The target was a bacterial methyltransferase.

Target sequence: MGSDSLYQAIWAVVATVPPGWVTTYGEVARRLERCGSRQVGYALSALEAGSDIPWHRVVNRLGEISPRSQGDDHHQRERLEEEGVLFDGRGRIDLERYRWELGWESGRGERR

Starting nanobody (both chains numbered sequentially, without an antibody numbering scheme): EVQLVESGGGLVQPGGSLRLSCAASGSLEGVILWAWYRQAPGKGRELVAGIDVLGRLTYADSVKGRFTISRDNAKNTLYLQMNSLRPEDTAVYYCAFSQLEIKSQKIKEYWGQGTLVTVSS

Predicted complex (target, then binder):
């Protein structure tokens, strides 16, 4: 019940991130104020195949996706690139350009 | 299992105002976005204004400064206050929301019946 409720809250917040934008594990955790970044990661890893939740739009604080050598997370980069997100030569996303601001009211101007 | 009932549409002169209401019944748990869309004749459906799960407001550029979205949690009702109406605002306005179904992890959309707004002299 409690962890299911937390996961549901995490998933709902992640679902607000539109195509072409990203957020970070820390930003999601801070917006919810009841979990840490690790718990966000756990919730996203618990998603089933076929989930509509856009887990691929969540990256770490450096703008990096998981550094898996081979496997299923190479699709994260491909999905982001298909949405227009650019990676630099070090495999990082420019968060000043692509970070979706969670929890702020309409428009921008108070935070970057 | 969620029902949306819209009201408040009608005929109004340019420069006039209308207030649309969307009353929801059923569970709002898992709501991601609760929003007004519109569809003008011969055009696609477009987002007009929305409130997301975090309370963030979004407006189409064409309505910023003229329309105000709000919700009343006690009445489970979403409002759209439309001021300074123009002929190009003429459309069927739809209330909709997307909701996360936890079990399947699918996002479901629920739509109202639509309410016609006509801005004409």
């Amino acid at each position: 019940m409690g962890s299911d409720s937390l996961y549901q809250a995490i998933w709902a917040v992640v679902a607000t991130v539109p195509p072409g934008w990203v957020t970070t594990y820390g930003e999601v955790a801070r917006r919810l104020e009841r979990c840490g970044s690790r718990q966000v990661g756990y919730a996203l890893s618990a998603l089933e195949a076929g989930s509509d939740i856009p887990w691929h739009r969540v990256v770490n604080r450096l703008g990096e996706i998981s550094p898996r050598s081979q496997g299923d997370d190479h699709h994260q980069r491909e999905r982001l690139e298909e949405e227009g997100v650019l990676f630099d030569g070090r495999g990082r996303i420019d968060l000043e350009r692509y970070r979706w601001e969670l929890g702020w009211e309409s428009g921008r101007g108070e935070r970057r | 299992e969620v029902q949306l009932v819209e009201s408040g549409g009608g005929l109004v002169q340019p420069g006039g105002s209308l207030r649309l209401s969307c009353a929801a019944s059923g569970s709002l748990e898992g709501v991601i976005l609760w929003a007004w869309y519109r569809q003008a004749p011969g055009k696609g459906r477009e987002l007009v204004a929305g409130i997301d799960v975090l309370g963030r407001l979004t407006y189409a550029d064409s309505v910023k400064g003229r329309f105000t979205i709000s919700r009343d949690n006690a009445k489970n009702t979403l409002y759209l206050q439309m001021n300074s109406l123009r002929p190009e605002d003429t459309a069927v306005y739809y209330c909709a929301f997307s909701q996360l179904e936890i079990k399947s992890q699918k996002i479901k959309e629920y739509w109202g019946q639509g309410t016609l707004v006509t801005v004409s002299s």

All structures and changes in binding described here were computed, and none was measured.

## Variant 1

Gly55→Ser in CDR2 and Ile102→Leu in CDR3 together left predicted affinity essentially unchanged. Binder position 55 made no lasting contact with the target as either residue. Leu102 lay against the target's helical Gln8 as isoleucine had, consistent with an exchange between hydrophobic side chains of equal size. Neither swap was retained.

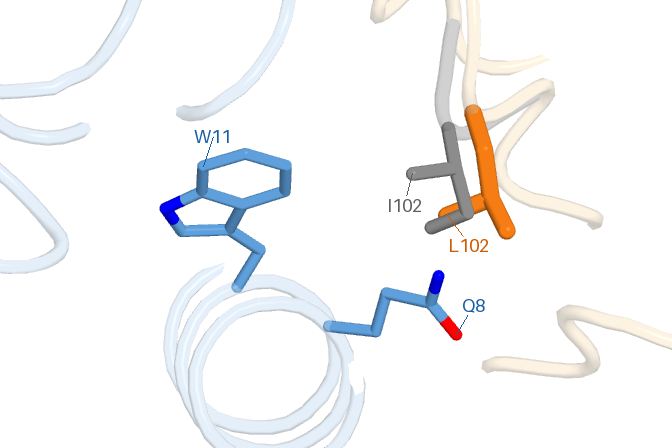
Ile102→Leu near target Gln8 and Trp11, with the old side chain in gray, the new one in orange and target residues in blue. Each close-up shows one of several predicted models, with close polar atoms joined by dashes; the text goes by what most predictions agree on, which may be fewer bonds.

## Variant 2

Leu54→Ala in CDR2 gave a poorer predicted binder and was discarded. The leucine had rested against the target's Val13 and Arg31, whereas the alanine variant could not be placed reliably. A methyl group was probably too short to cover the valine and the aliphatic stem of the arginine.

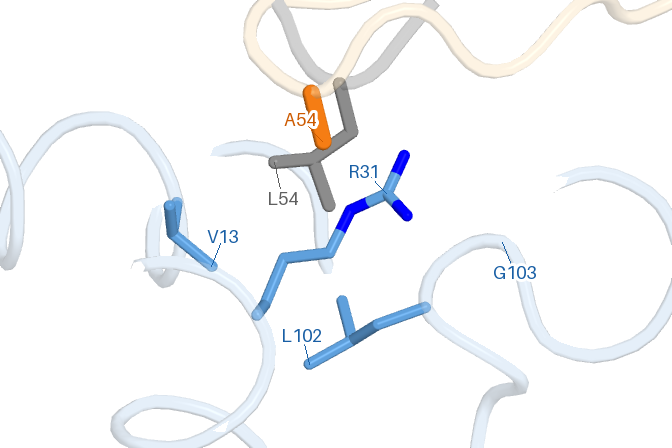
Leu54→Ala beside target Val13, Arg31, Leu102 and Gly103.

## Variant 3

With Leu100→Arg and Ile102→Leu, both in CDR3, predicted affinity fell sharply. In the parent sequence, Leu100 contacted the target's Trp11 and Ile53, and Ile102 contacted its Gln8; the variant had no dependable binding pose. Since Leu102 had been tolerated in variant 1, the likelier cause was the charged arginine on a hydrophobic patch, although that swap was not tested alone. Both were dropped.

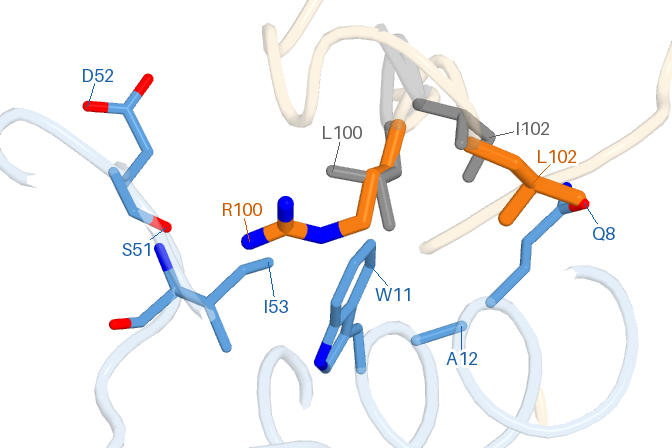
Leu100→Arg and Ile102→Leu, laid onto the parent's pose, with target Gln8, Trp11, Ala12 and Ile53.

## Variant 4

The predicted effect of Leu54→Tyr was negative. The tyrosine kept the contact with target Arg31 and reached Thr16 and Gly103, but it no longer touched Val13, and the neighboring binder residue Val53 lost target Ala12. The new contacts apparently did not make up for poorer nonpolar packing along the helix. Leu54 stayed.

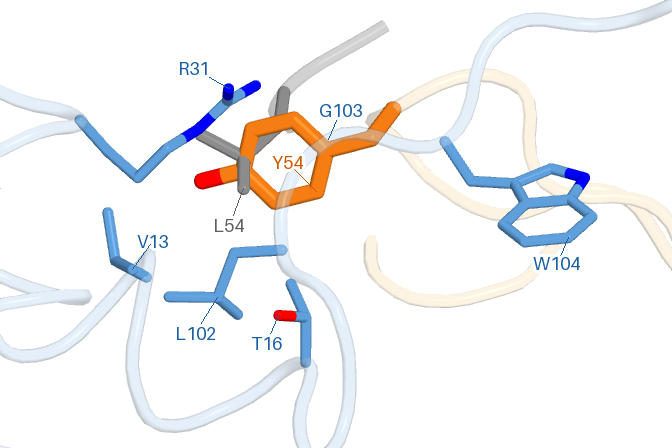
Leu54→Tyr among target Val13, Thr16, Arg31 and Gly103.

## Variant 5

Val31→Met in CDR1, combined with Arg56→Asn in CDR2, raised predicted affinity. Val31 had made no persistent contact, and the longer methionine just reached target Ala12. Arg56 had hydrogen-bonded to the backbone of target Glu101 and lain against Trp104, while Asn56 only grazed target Arg31 and Leu102. These contacts did not account for the gain. Removing a positive charge near the target's Arg31 may have helped, but the swaps were not separated. This variant became the parent sequence.

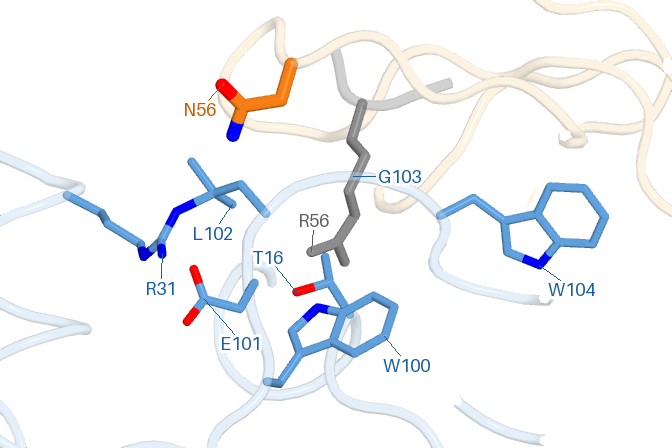
Arg56→Asn with target Arg31, Glu101, Leu102 and Trp104.

## Variant 6

Asn56→Tyr and Leu100→Pro produced a much poorer predicted binder, and neither was kept. The parent's Asn56 had lightly touched target Arg31 and Leu102, and its Leu100 had covered Trp11 and Ile53. No trustworthy pose emerged for the variant. Proline would shorten the hydrophobic reach of position 100 and constrain the CDR3 backbone, but the bulky tyrosine could also have contributed.

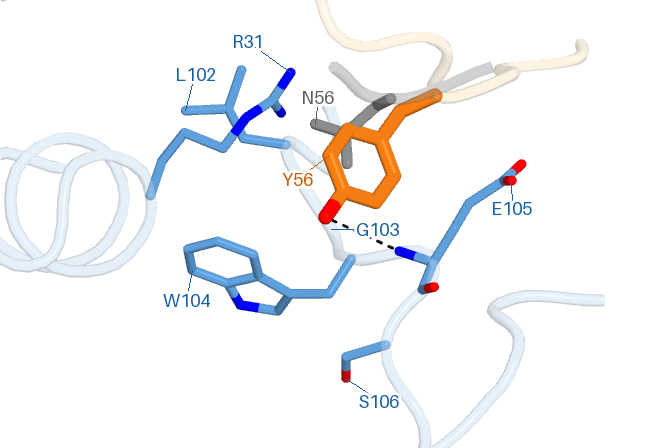
Asn56→Tyr near target Arg31, Leu102, Gly103 and Trp104.

## Variant 7

Predicted affinity held level after Thr58→His in CDR2. The threonine had sat against target Trp104, whereas the histidine made only glancing contact with target Trp100 and Glu105. That this exchange made little difference suggested a peripheral role for the position. The parent sequence was unchanged.

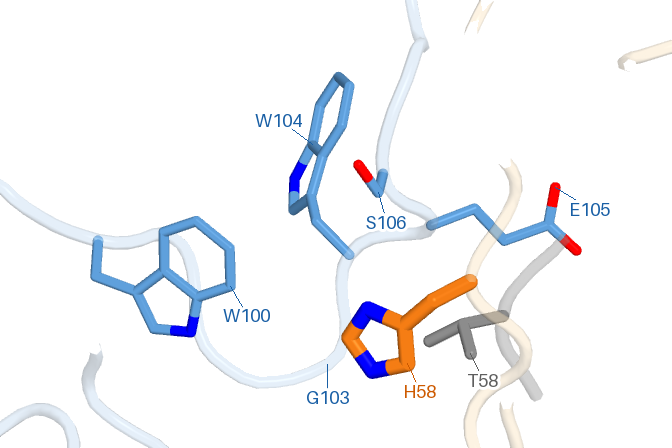
Thr58→His alongside target Trp100, Trp104 and Glu105.

## Variant 8

For Leu33→Arg in CDR1 with Ile102→Pro in CDR3, the predicted effect was positive. Leu33 had not engaged the target consistently, but Arg33 donated a hydrogen bond to the backbone of target Thr16. Pro102 touched target Gln8 more lightly than isoleucine had. The pose shifted, and the binder's Asp52 also came against Thr16. The new hydrogen bond, a stiffer CDR3 or the repositioning could each have helped, and their shares were not resolved. Both swaps entered the parent sequence.

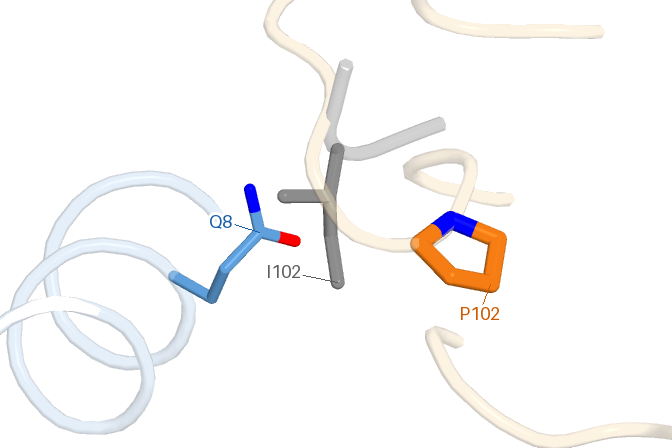
Ile102→Pro next to target Gln8.

## Variant 9

Ile107→Leu in CDR3 lowered predicted affinity steeply. Both residues lay against the Asp52 of a target loop and hydrogen-bonded to it through their own backbone, but only isoleucine also contacted target Ile53. The two side chains are isomers, so the loss pointed to shape: branching at the β-carbon probably fitted the surface better and may have favored the local backbone conformation. Ile107 was kept.

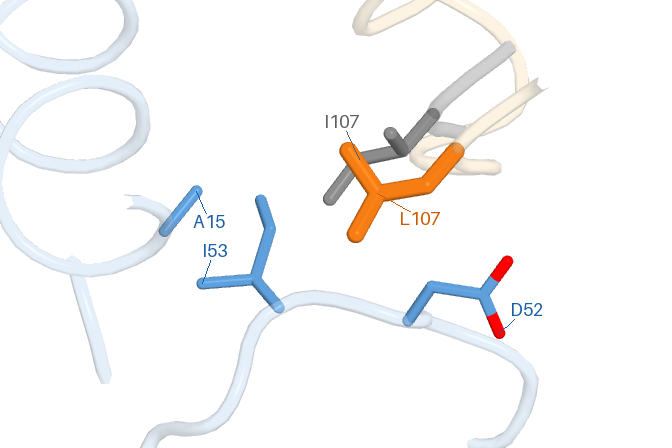
Ile107→Leu with target Ala15, Asp52 and Ile53.

## Variant 10

Pairing Leu28→Ile in CDR1 with Ile107→Leu made a far poorer predicted binder. Position 28 had no stable target contact before or after, and Leu107 again held target Asp52 while missing Ile53. The pose moved, bringing the binder's Arg33, Ala35 and Leu47 against target Trp104. Meanwhile, binder Asp52 left target Thr16, and binder Asn56 lost its packing and hydrogen bond to the backbone of target Gly103. Ile107→Leu alone had caused a comparable decline and was probably sufficient here. The pair was discarded.

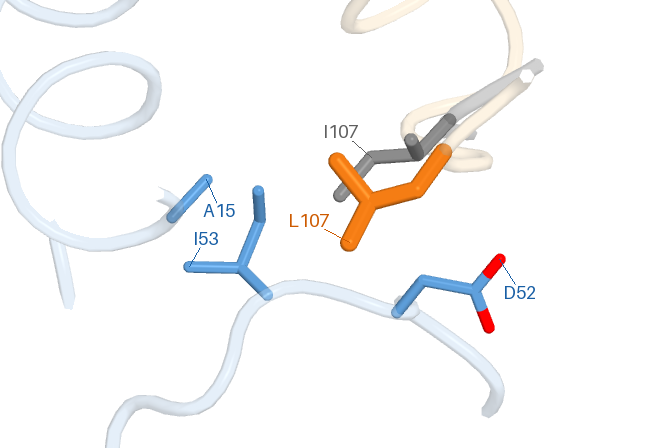
Ile107→Leu in variant 10, near target Ala15, Asp52 and Ile53.

## Variant 11

Predicted affinity fell with Val53→Tyr in CDR2 and Lys103→Leu in CDR3. Tyr53 contacted the same target residues as valine, Ala12 and Val13, while Leu103 gave up the lysine's faint contact with target Gln8. An aromatic ring may have been too large for this stretch of helix, though the contacts showed no clear cause and either swap could have been responsible. Neither was carried forward.

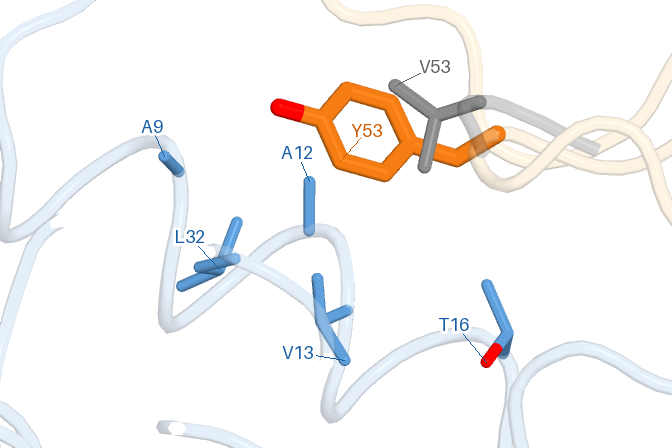
Val53→Tyr facing target Ala12, Val13 and Thr16.

## Variant 12

Gly30→Ile in CDR1 yielded a better predicted binder. The glycine had made no sustained contact, whereas isoleucine settled against target Gln8. The binder's Asp52 lost its contact with target Thr16, evidently at an acceptable cost. The gain probably came from placing a hydrophobic side chain against the nonpolar stem of the glutamine, extending coverage of the helix. Ile30 joined the parent sequence.

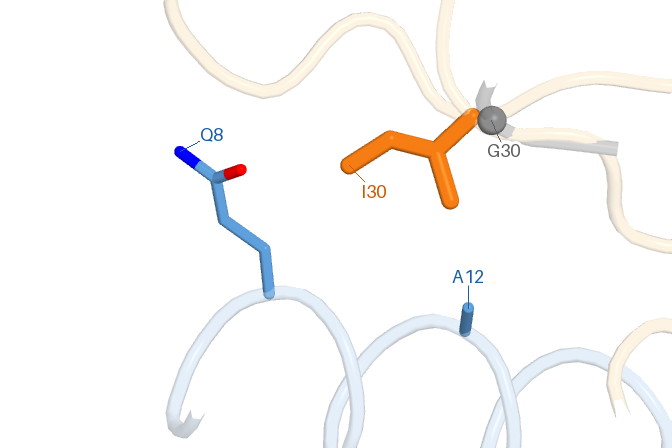
Gly30→Ile beside target Gln8 and Ala12.

## Variant 13

Val53→Leu had a negative predicted effect, although leucine kept the contacts with target Ala12 and Val13 and added Thr16. Lost contacts therefore did not explain the result. Together with variant 11, it suggested that a compact side chain suited this position and that longer ones kept the binder from seating closely on the helix. Val53 remained.

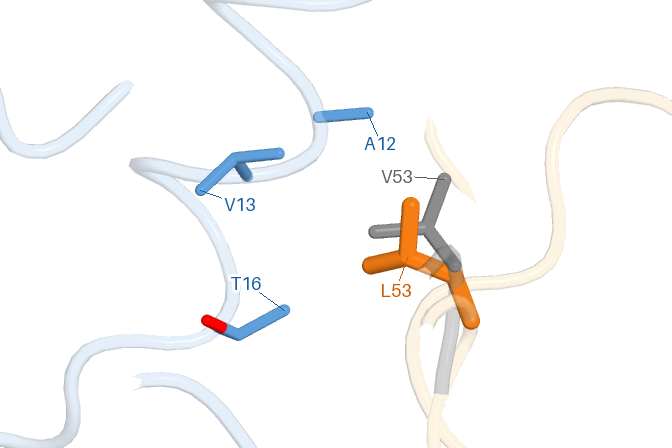
Val53→Leu against target Ala12, Val13 and Thr16.

## Variant 14

Leu54→Phe and Tyr59→Arg, both in CDR2, made no appreciable difference to predicted affinity. Phe54 preserved the contacts with target Val13 and Arg31 and added Leu102 and Gly103. Binder position 59 traded a marginal contact with target Glu110 for one with Trp104. Elsewhere, binder Ile32 moved from target Ala15 and Thr16 to Ala12, binder Asp52 and Val53 gained target Gly103 and Thr16 respectively, and binder Leu100 lost target Ile53.

These gains and losses may have cancelled out. Unlike tyrosine in variant 4, phenylalanine stayed on Val13, which could explain why it appeared tolerated, although the accompanying swap and different parent limited the comparison. Neither swap was adopted.

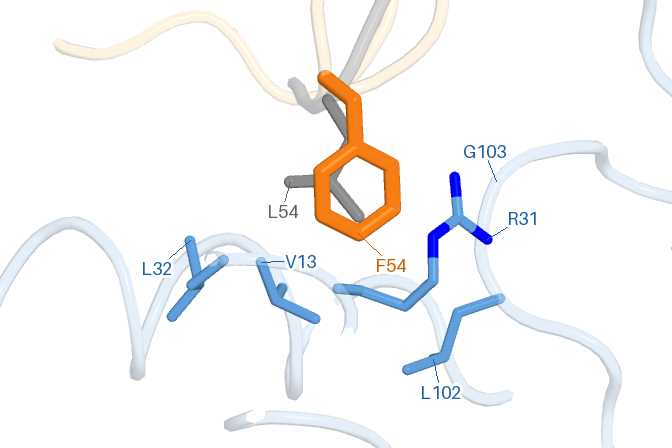
Leu54→Phe among target Val13, Arg31, Leu102 and Gly103.

## Variant 15

The predicted effect of Asn56→Val was neutral. In the parent sequence at this stage, Asn56 hydrogen-bonded to target Arg31 and lay against Gly103; valine kept only the latter contact. The hydrogen bond thus seemed to add little, perhaps because water competes well for such polar groups, and a small uncharged residue appeared sufficient. Asn56 was retained.

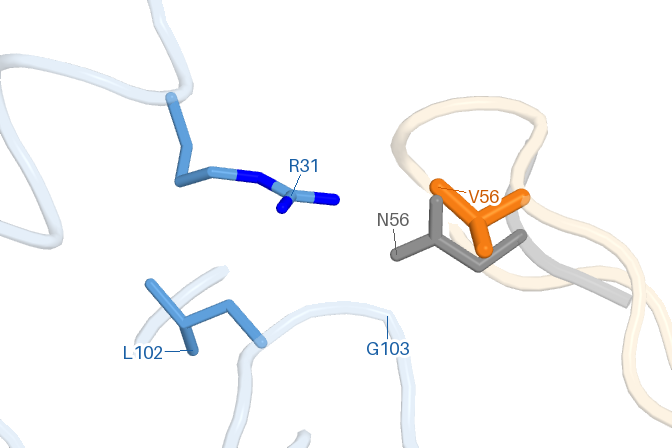
Asn56→Val with target Arg31, Leu102 and Gly103.

## Variant 16

Predicted affinity dropped heavily with Ile32→Ser and Arg33→Thr in CDR1, and the variant could not be positioned with confidence. In the parent, Ile32 covered target Ala15 and Thr16, while Arg33 by then only brushed Thr16. Replacing the well-packed isoleucine with a small polar residue was the more plausible cause, but neither swap was tested alone. Both were discarded.

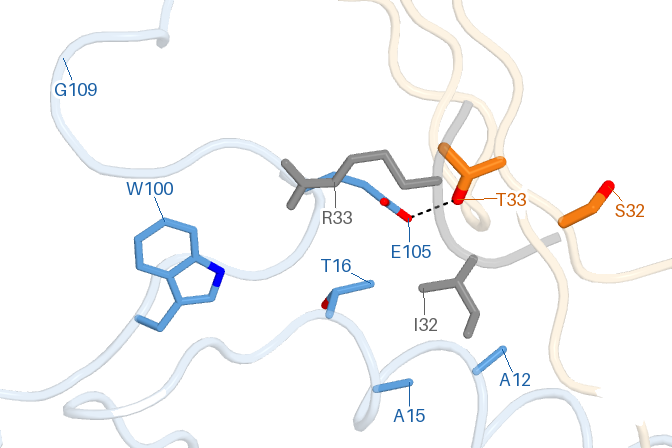
Ile32→Ser and Arg33→Thr near target Ala12, Ala15 and Thr16.

## Final design and target preferences

The best design was variant 12, which carried Gly30→Ile, Val31→Met, Leu33→Arg, Arg56→Asn and Ile102→Pro. It was a much better predicted binder than the starting nanobody, and its interface was modelled with confidence.

Final sequence: EVQLVESGGGLVQPGGSLRLSCAASGSLEIMIRWAWYRQAPGKGRELVAGIDVLGNLTYADSVKGRFTISRDNAKNTLYLQMNSLRPEDTAVYYCAFSQLEPKSQKIKEYWGQGTLVTVSS

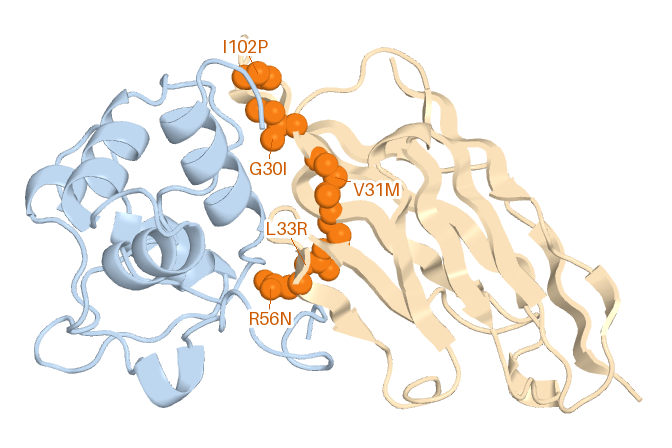
The whole final complex, with the target in pale blue, the binder in pale orange and side chains that differ from the start as orange spheres.

The predictions favored closely fitted hydrophobic side chains along the target helix running from Gln8 to Thr16. Binder Ile30 and Pro102 met Gln8, and Ile32 covered Ala15 and Thr16. A compact valine at binder position 53 suited Ala12 and Val13, while position 54 called for a nonpolar residue long enough to span Val13 and Arg31, such as leucine or possibly phenylalanine. At binder position 56, asparagine and valine served about equally against target Gly103.

CDR3 joined this helix to the target loop from Leu47 to Ile53. Binder Leu100 contacted Trp11, Ala12 and Ile53, and position 107 strongly favored isoleucine against Asp52 and Ile53. Binder Gln105 lay against Trp11 and hydrogen-bonded to Glu48, Ser51 and Asp52, and Lys106 hydrogen-bonded to the backbone of Gly50. Those two binder residues were never varied, so their importance was inferred from the model alone.

The predictions argued against leucine at binder position 107, larger residues at 53, and alanine or tyrosine at 54. On the evidence of paired swaps only, they also disfavored arginine or proline at 100 and serine at 32. Overall, they favored preserving the existing hydrophobic fit and adding a side chain where the helix was still within reach, rather than enlarging residues that were already well seated.